Shaping a nanobody against a flatworm thioredoxin domain

A glutamate stands out on a loop of our target, a thioredoxin domain-containing protein from Macrostomum lignano. In the starting complex it takes part in a hydrogen bond, a salt bridge and close packing all at once. The rest of the site includes a helix rich in alanine and a loop built around proline and glycine.

Target sequence: MIEELTNKNFRSVIGQPNRSVLVKYYHPKCAACRPAGQAFRDSAQAFSGRRDQLAFCAMDVSANACPAGIYVPGTPYIQLYIRGDTRRRTYLGELDSNEINRFIEAELGLTTSDSAAANLVANAGVNAVANAAAPST

Starting binder, a 117-residue nanobody: QVQLQESGGGLVQAGGSLRLSCKASGITVSTYVMTWYRQAPGKERELVALITPRGKTYTVDSVKGRFTISRDNVQNTVYLEMNNLKPEDTAVYYCNAQKWGSWVQYWGQGTQVTVSS

Computed backbone of the complex, before any changes:
Amino acid sequence: MIEELTNKNFRSVIGQPNRSVLVKYYHPKCAACRPAGQAFRDSAQAFSGRRDQLAFCAMDVSANACPAGIYVPGTPYIQLYIRGDTRRRTYLGELDSNEINRFIEAELGLTTSDSAAANLVANAGVNAVANAAAPST
Amino acid sequence: QVQLQESGGGLVQAGGSLRLSCKASGITVSTYVMTWYRQAPGKERELVALITPRGKTYTVDSVKGRFTISRDNVQNTVYLEMNNLKPEDTAVYYCNAQKWGSWVQYWGQGTQVTVSS
């Protein structure tokens, strides 16, 4: 479900023309990477019906130098690489799968399989506006 | 300039309680991920609990239900409430401050917790 990125496969995985890629940069000794990893796995499961449009990947920055043009300022660090777009979108929310899911929905227009049926009931309480207001300075 | 100072450690009987404090100066604790680590002799330093800038907490399974991290933004202090202490909780406890997406970390000097059987 979550593909490991290395220096060897980064360009081929990110460069896929038909899908976007959400990447979690992590370090094995990073404390916050543990709850971030759980939130990331839960989000990957929630979008498992969308694999043709979105891949979830992880990169161990202790084992891999950052690819050219990529600066990871610390961990955990979550970025969205949108197909057909040269810019990246940084996730700035909390370590929570629902917030990650809303970020994906806002940036890509995708919904989770479960939320497609229930989205109208929960939408006001779970609020994509919070995602849009989340960028911290 | 940045200083984290832990206090509240000591010797306690198994089943007892302690509250650790981490008082910060030079940073505002509510803008950092504040983390408690511990290190027993001869072992690697390990995560115990953390609190995010928005106040979300995470506690590792081995102490879940026994330890609670909290924060007082007015006193610029983070706490670790430790209940039902066990001999395996014996360690030096360290406070750590780090922002999301930054490699810069600040560490306290540690406070010893010793749990006798």

Every structure and outcome here is computed, so each verdict reflects a predicted interface rather than a measurement. Residues are numbered sequentially along each chain, not by an antibody scheme.

At the start, the binder's CDR2 loop meets that glutamate, Glu94, and its acidic neighbours Asp96 and Glu99. Binder Tyr37, Leu47, Leu50 and Tyr58 cover the target helix from Ala31 to Pro35, while CDR3 lies along the target loop from Val72 to Pro76. Each design is built on the current lead, initially this starting sequence, and compared with it.

Design 1. If Y58V and G101V are made together, binding is predicted to be poorer. In the lead, binder Tyr58 rests against target Arg34 and Pro35, and Gly101 in CDR3 grazes the target from Pro73 to Pro76. The variant has no reliable pose. Valine may be too short at 58 or awkwardly branched at 101, but the pair cannot tell us which.

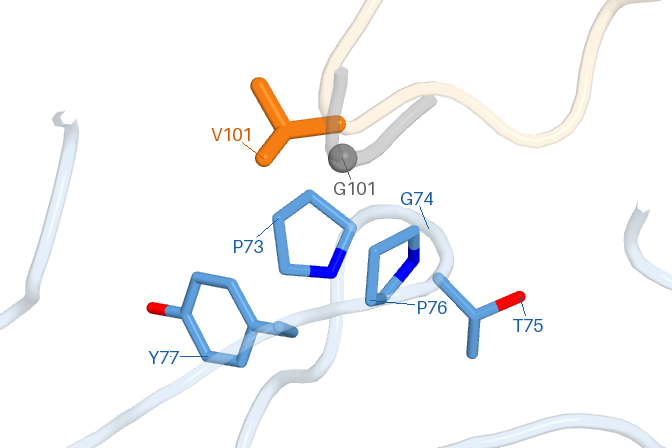
G101V beside target Pro73 to Tyr77, with the old side chain in gray, the new one in orange and target residues in blue. Each close-up shows one of several predicted models, with close polar atoms joined by dashes; the text follows the consensus of the predictions, so the two can differ.

Design 2. The W103L variant's predicted grip is far looser than before. Trp103 in CDR3 lies against target Val61, Pro73, Gly74 and Thr75, and hydrogen-bonds to the backbone of Val72 and Pro73. With leucine, no convincing complex forms. Leucine is hydrophobic, but it probably cannot replace the broad face and hydrogen-bond donor of the indole ring.

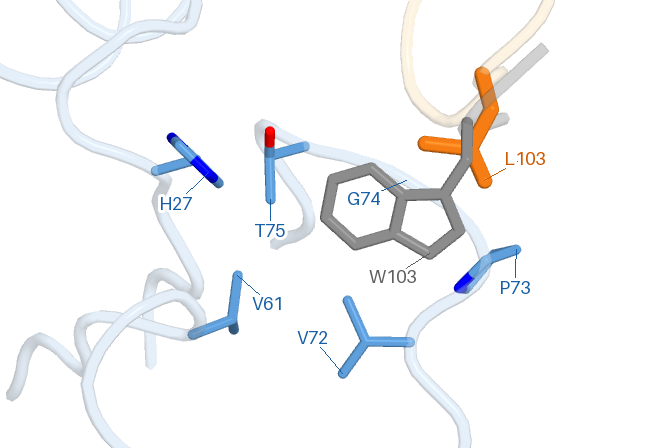
W103L with target His27, Val61 and Val72 to Thr75.

Design 3. The binder with W103M is computed to be a much weaker hit than the current lead. Tryptophan's contacts along the target's Pro73 loop give way to an uncertain placement. Methionine is longer and more flexible than leucine, which suggests that reach alone is not what this position needs.

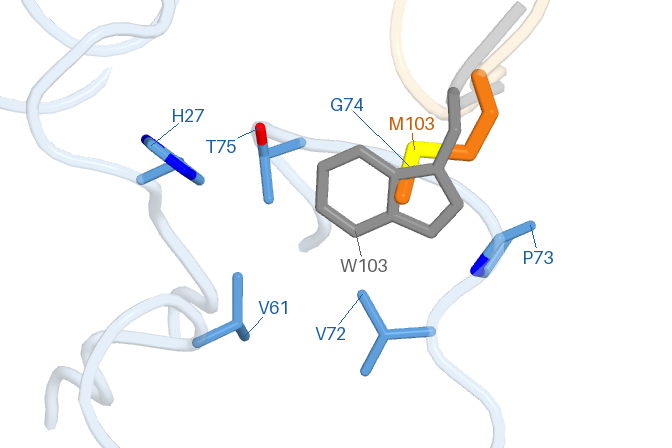
W103M with target His27, Val61 and Val72 to Thr75.

Design 4. The prediction marks T52Y as strongly affinity-reducing. Thr52 in CDR2 hydrogen-bonds to target Glu94, whereas the tyrosine variant finds no settled position. Tyrosine also has a hydroxyl, but carries it at the end of a large ring, plausibly too far out to do the same job.

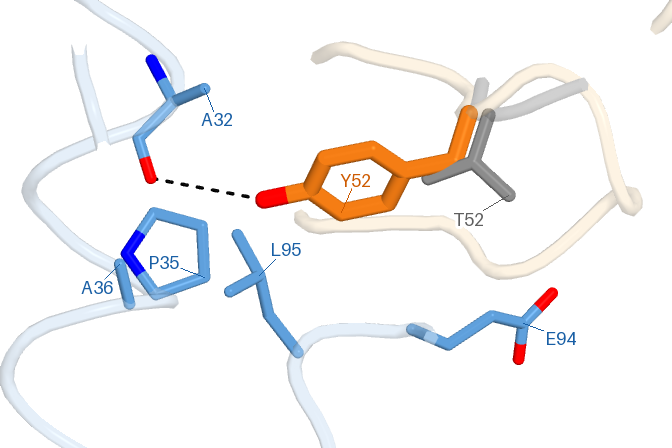
T52Y among target Ala32, Pro35, Ala36, Glu94 and Leu95.

Design 5. In silico, T52Y with S102G should lower affinity sharply. Besides the Thr52 bond to target Glu94, the lead has a main-chain hydrogen bond between Ser102 in CDR3 and target Pro73. Neither can be followed in the variant, whose pose is unreliable. T52Y is damaging enough alone, and the glycine does not rescue it.

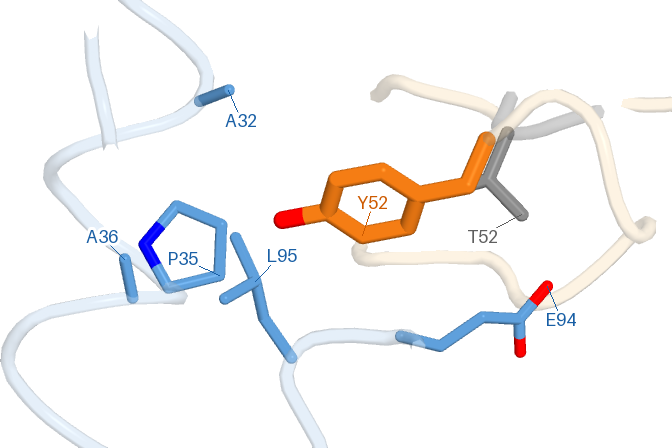
T52Y in the paired substitution, near target Ala32, Pro35, Glu94 and Leu95.

Design 6. Y58F with W100P is flagged as a predicted affinity gain. Binder Phe58 sits on target Arg34 and Pro35 just as tyrosine does, so the hydroxyl appears dispensable. In CDR3, Trp100 lies against target Pro76 and Leu95, while its replacement makes no lasting contact. The contacts do not explain the gain. Proline might stiffen the loop helpfully, but neither substitution is tested alone. Both carry forward into the new lead.

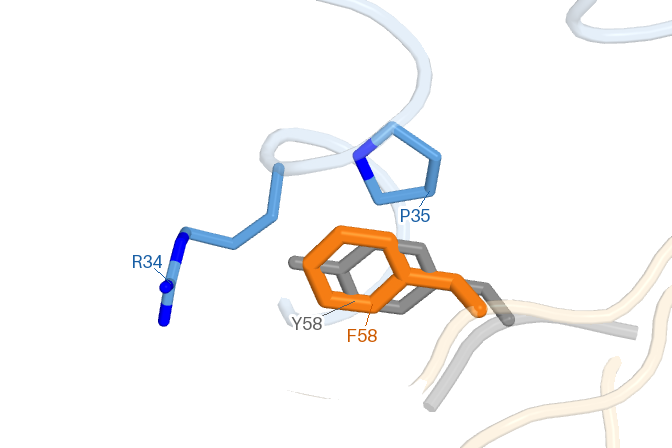
Y58F beside target Arg34 and Pro35.

Design 7. If Q98R is made, binding is expected to be far poorer. Gln98 in CDR3 has no consistent contact with the target, yet arginine leaves the binder without a clear pose. No lost contact accounts for this, although a longer, charged side chain could disturb the loop's shape.

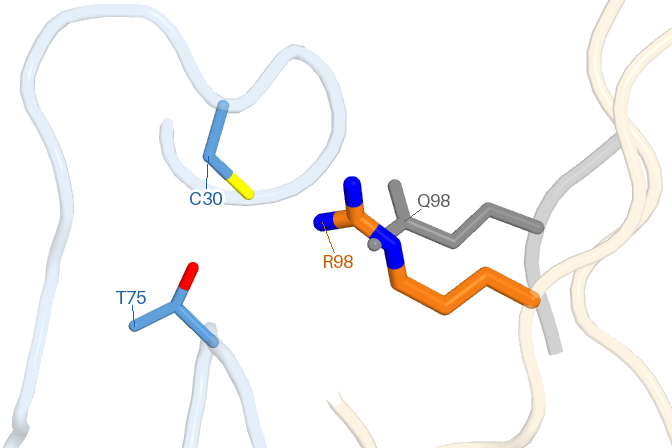
Q98R with target Cys30 and Thr75.

Design 8. With V33I and Q98R together, the modelled grip is much looser than the lead's. In CDR1, Ile33 only brushes target Ala32, as valine does, and binder Arg98 gains a glancing touch on target Thr75. These small differences hardly explain the loss. Arginine is the likelier cause, given its effect alone.

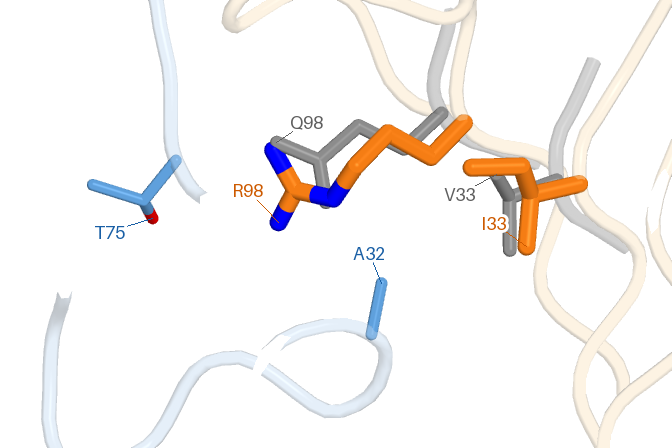
Q98R and V33I with target Ala32 and Thr75.

Design 9. The binder with T52H and R54N is predicted to be a far weaker hit. In the lead's CDR2, Thr52 hydrogen-bonds to target Glu94 and nestles against it and Leu95. Arg54 lies along Glu94 and forms a salt bridge with target Glu99. The variant cannot be placed with confidence. Histidine adds bulk and asparagine removes a positive charge facing an acidic patch, so either could be responsible.

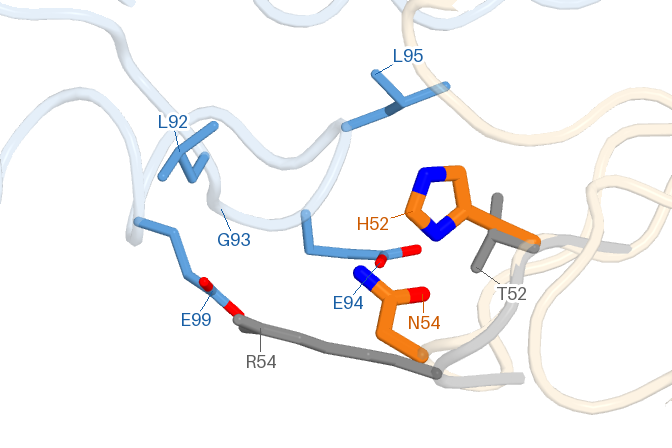
R54N and T52H, laid onto the earlier design's pose, with target Leu92 to Leu95 and Glu99.

Design 10. The computed verdict on T52D with Q105E is strongly affinity-reducing. Binder Thr52 engages target Glu94 and Leu95, while Gln105 in CDR3 has no stable contact, and the variant yields no dependable complex. Aspartate would put a negative charge beside Glu94, making repulsion a reasonable guess, though Q105E may contribute.

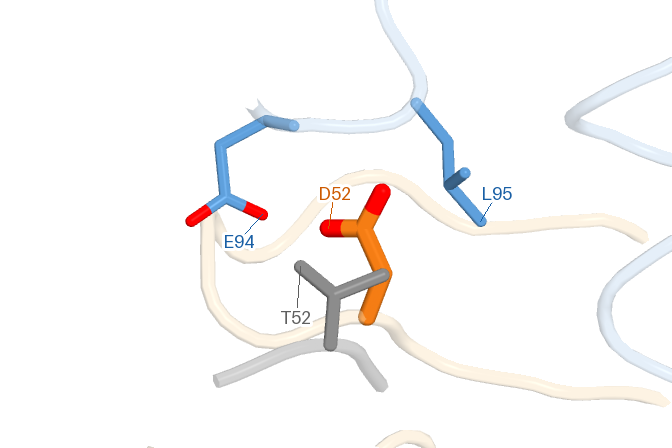
T52D beside target Glu94 and Leu95.

Design 11. In silico, W103M, now made on the lead carrying Phe58 and Pro100, should lower affinity greatly. Binder Trp103 still covers target Val61 and Pro73 to Gly74 and Thr75, with hydrogen bonds to the backbone of Val72 and Pro73. Methionine again leaves the pose unresolved, so the changes elsewhere do not seem to ease the need for tryptophan.

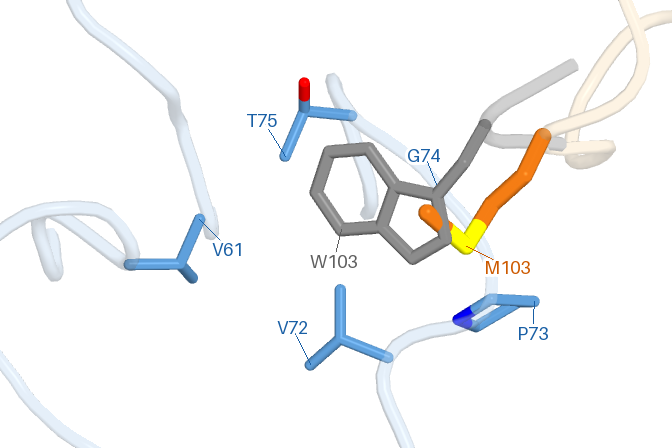
W103M with target Val61 and Val72 to Thr75.

Design 12. S102T with W103V is flagged as a large predicted affinity loss. In this lead, binder Ser102 merely skims target Pro73 and Gly74, while Trp103 does most of the work on that loop. The variant has no trustworthy pose. Shrinking the indole to valine is the probable cause, but the threonine is not tested separately.

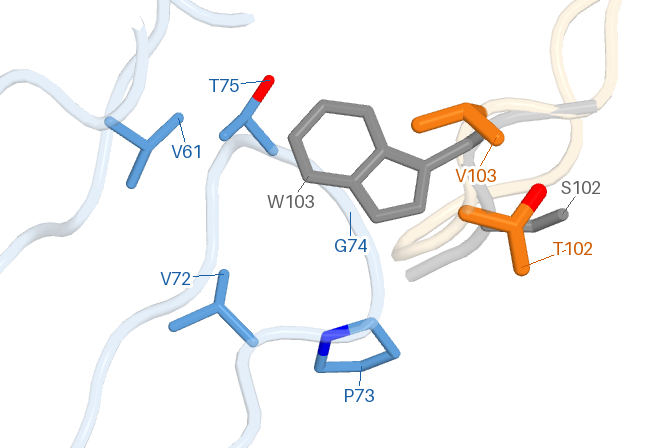
W103V and S102T with target Val61 and Val72 to Thr75.

Design 13. If S102Y and W103I are made, predicted binding is far poorer. Serine's light touch and tryptophan's broad hold on the target's Pro73 loop are replaced by no definite arrangement. An aromatic ring at binder position 102 apparently cannot make up for removing the one at 103.

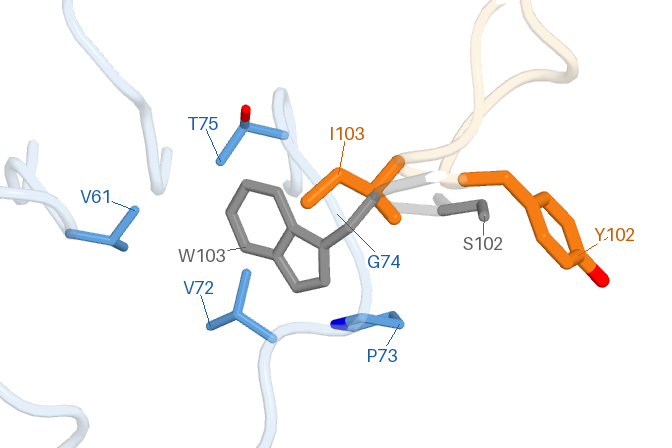
W103I and S102Y with target Val61 and Val72 to Thr75.

Design 14. The W103T variant's computed grip is much looser than before, and its placement is uncertain. Threonine can donate a hydrogen bond, but it is probably too small to reach the target backbone at Val72 and Pro73 while covering the loop. Like the other replacements for binder Trp103, it lacks a large, flat ring.

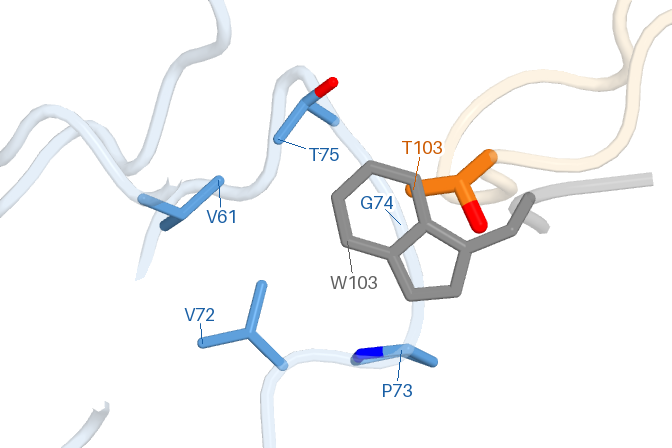
W103T with target Val61 and Val72 to Thr75.

Design 15. The binder with G101F is predicted to be a much stronger hit than the current lead. Gly101 in CDR3 scarcely meets target Pro73 and Gly74, whereas phenylalanine reaches Tyr77 on a target strand and Leu92 on a nearby loop. Its ring likely buries hydrophobic surface that glycine leaves open. Binder Trp103 also adjusts, gaining packing against target Val72 and losing its main-chain hydrogen bond with Pro73. The valine in design 1 offers less reach, though Y58V clouds that comparison. G101F joins the lead.

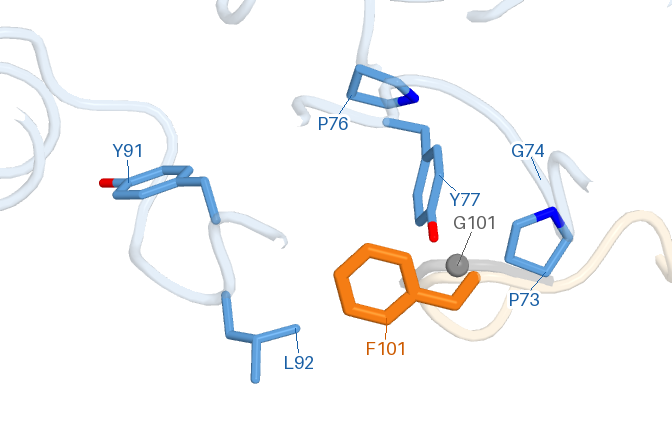
G101F among target Pro73, Gly74, Pro76, Tyr77, Tyr91 and Leu92.

Design 16. The prediction labels S102G affinity-reducing. In the current lead, binder Ser102 again shares a main-chain hydrogen bond with target Pro73, and glycine keeps it, so the contacts leave the loss unexplained. Glycine may make CDR3 more flexible and costlier to hold in its bound shape. Serine stays.

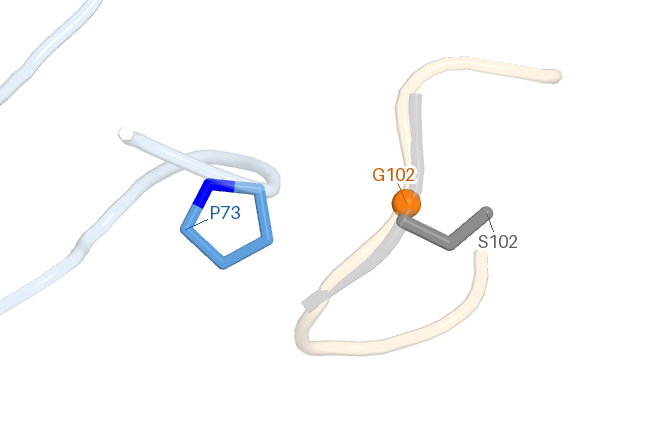
S102G beside target Pro73.

The best design overall is design 15, which carries Y58F, W100P and G101F. Its interface is modelled with confidence, and it is predicted to bind far better than the starting nanobody.

Final sequence: QVQLQESGGGLVQAGGSLRLSCKASGITVSTYVMTWYRQAPGKERELVALITPRGKTFTVDSVKGRFTISRDNVQNTVYLEMNNLKPEDTAVYYCNAQKPFSWVQYWGQGTQVTVSS

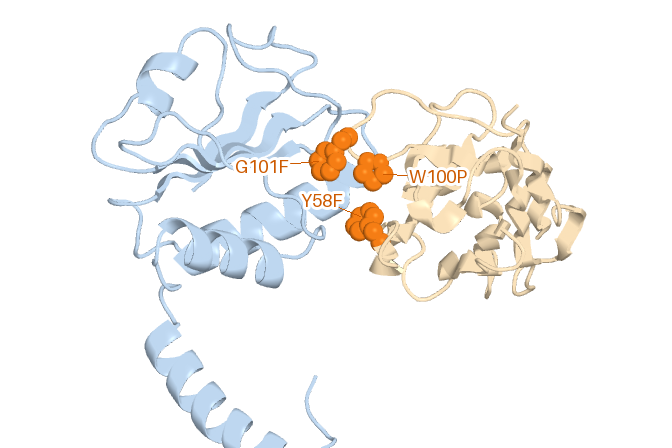
The final complex, with the target in pale blue, the binder in pale orange and the side chains changed by Y58F, W100P and G101F as orange spheres.

For this target, the predictions favor a binder with large aromatic side chains at two places in CDR3. Trp103 covers the target loop from Val72 to Thr75 and hydrogen-bonds to its backbone, and Phe101 reaches target Tyr77 and Leu92. Between them, serine fares better than glycine. Position 100 can be proline, at least alongside Phe58, which joins binder Leu47 and Leu50 in a hydrophobic face against the target helix.

At the target's acidic patch, the predictions favor a small, neutral hydrogen-bonding residue with positive charges nearby: binder Thr52 meets Glu94, Arg54 pairs with Glu99, and Lys56 pairs with Asp96. They argue against smaller side chains at binder position 103, tyrosine at 52 and arginine at 98. Histidine or aspartate at 52, loss of the charge at 54 and valine at 58 or 101 also look unpromising, though that evidence comes only from paired substitutions.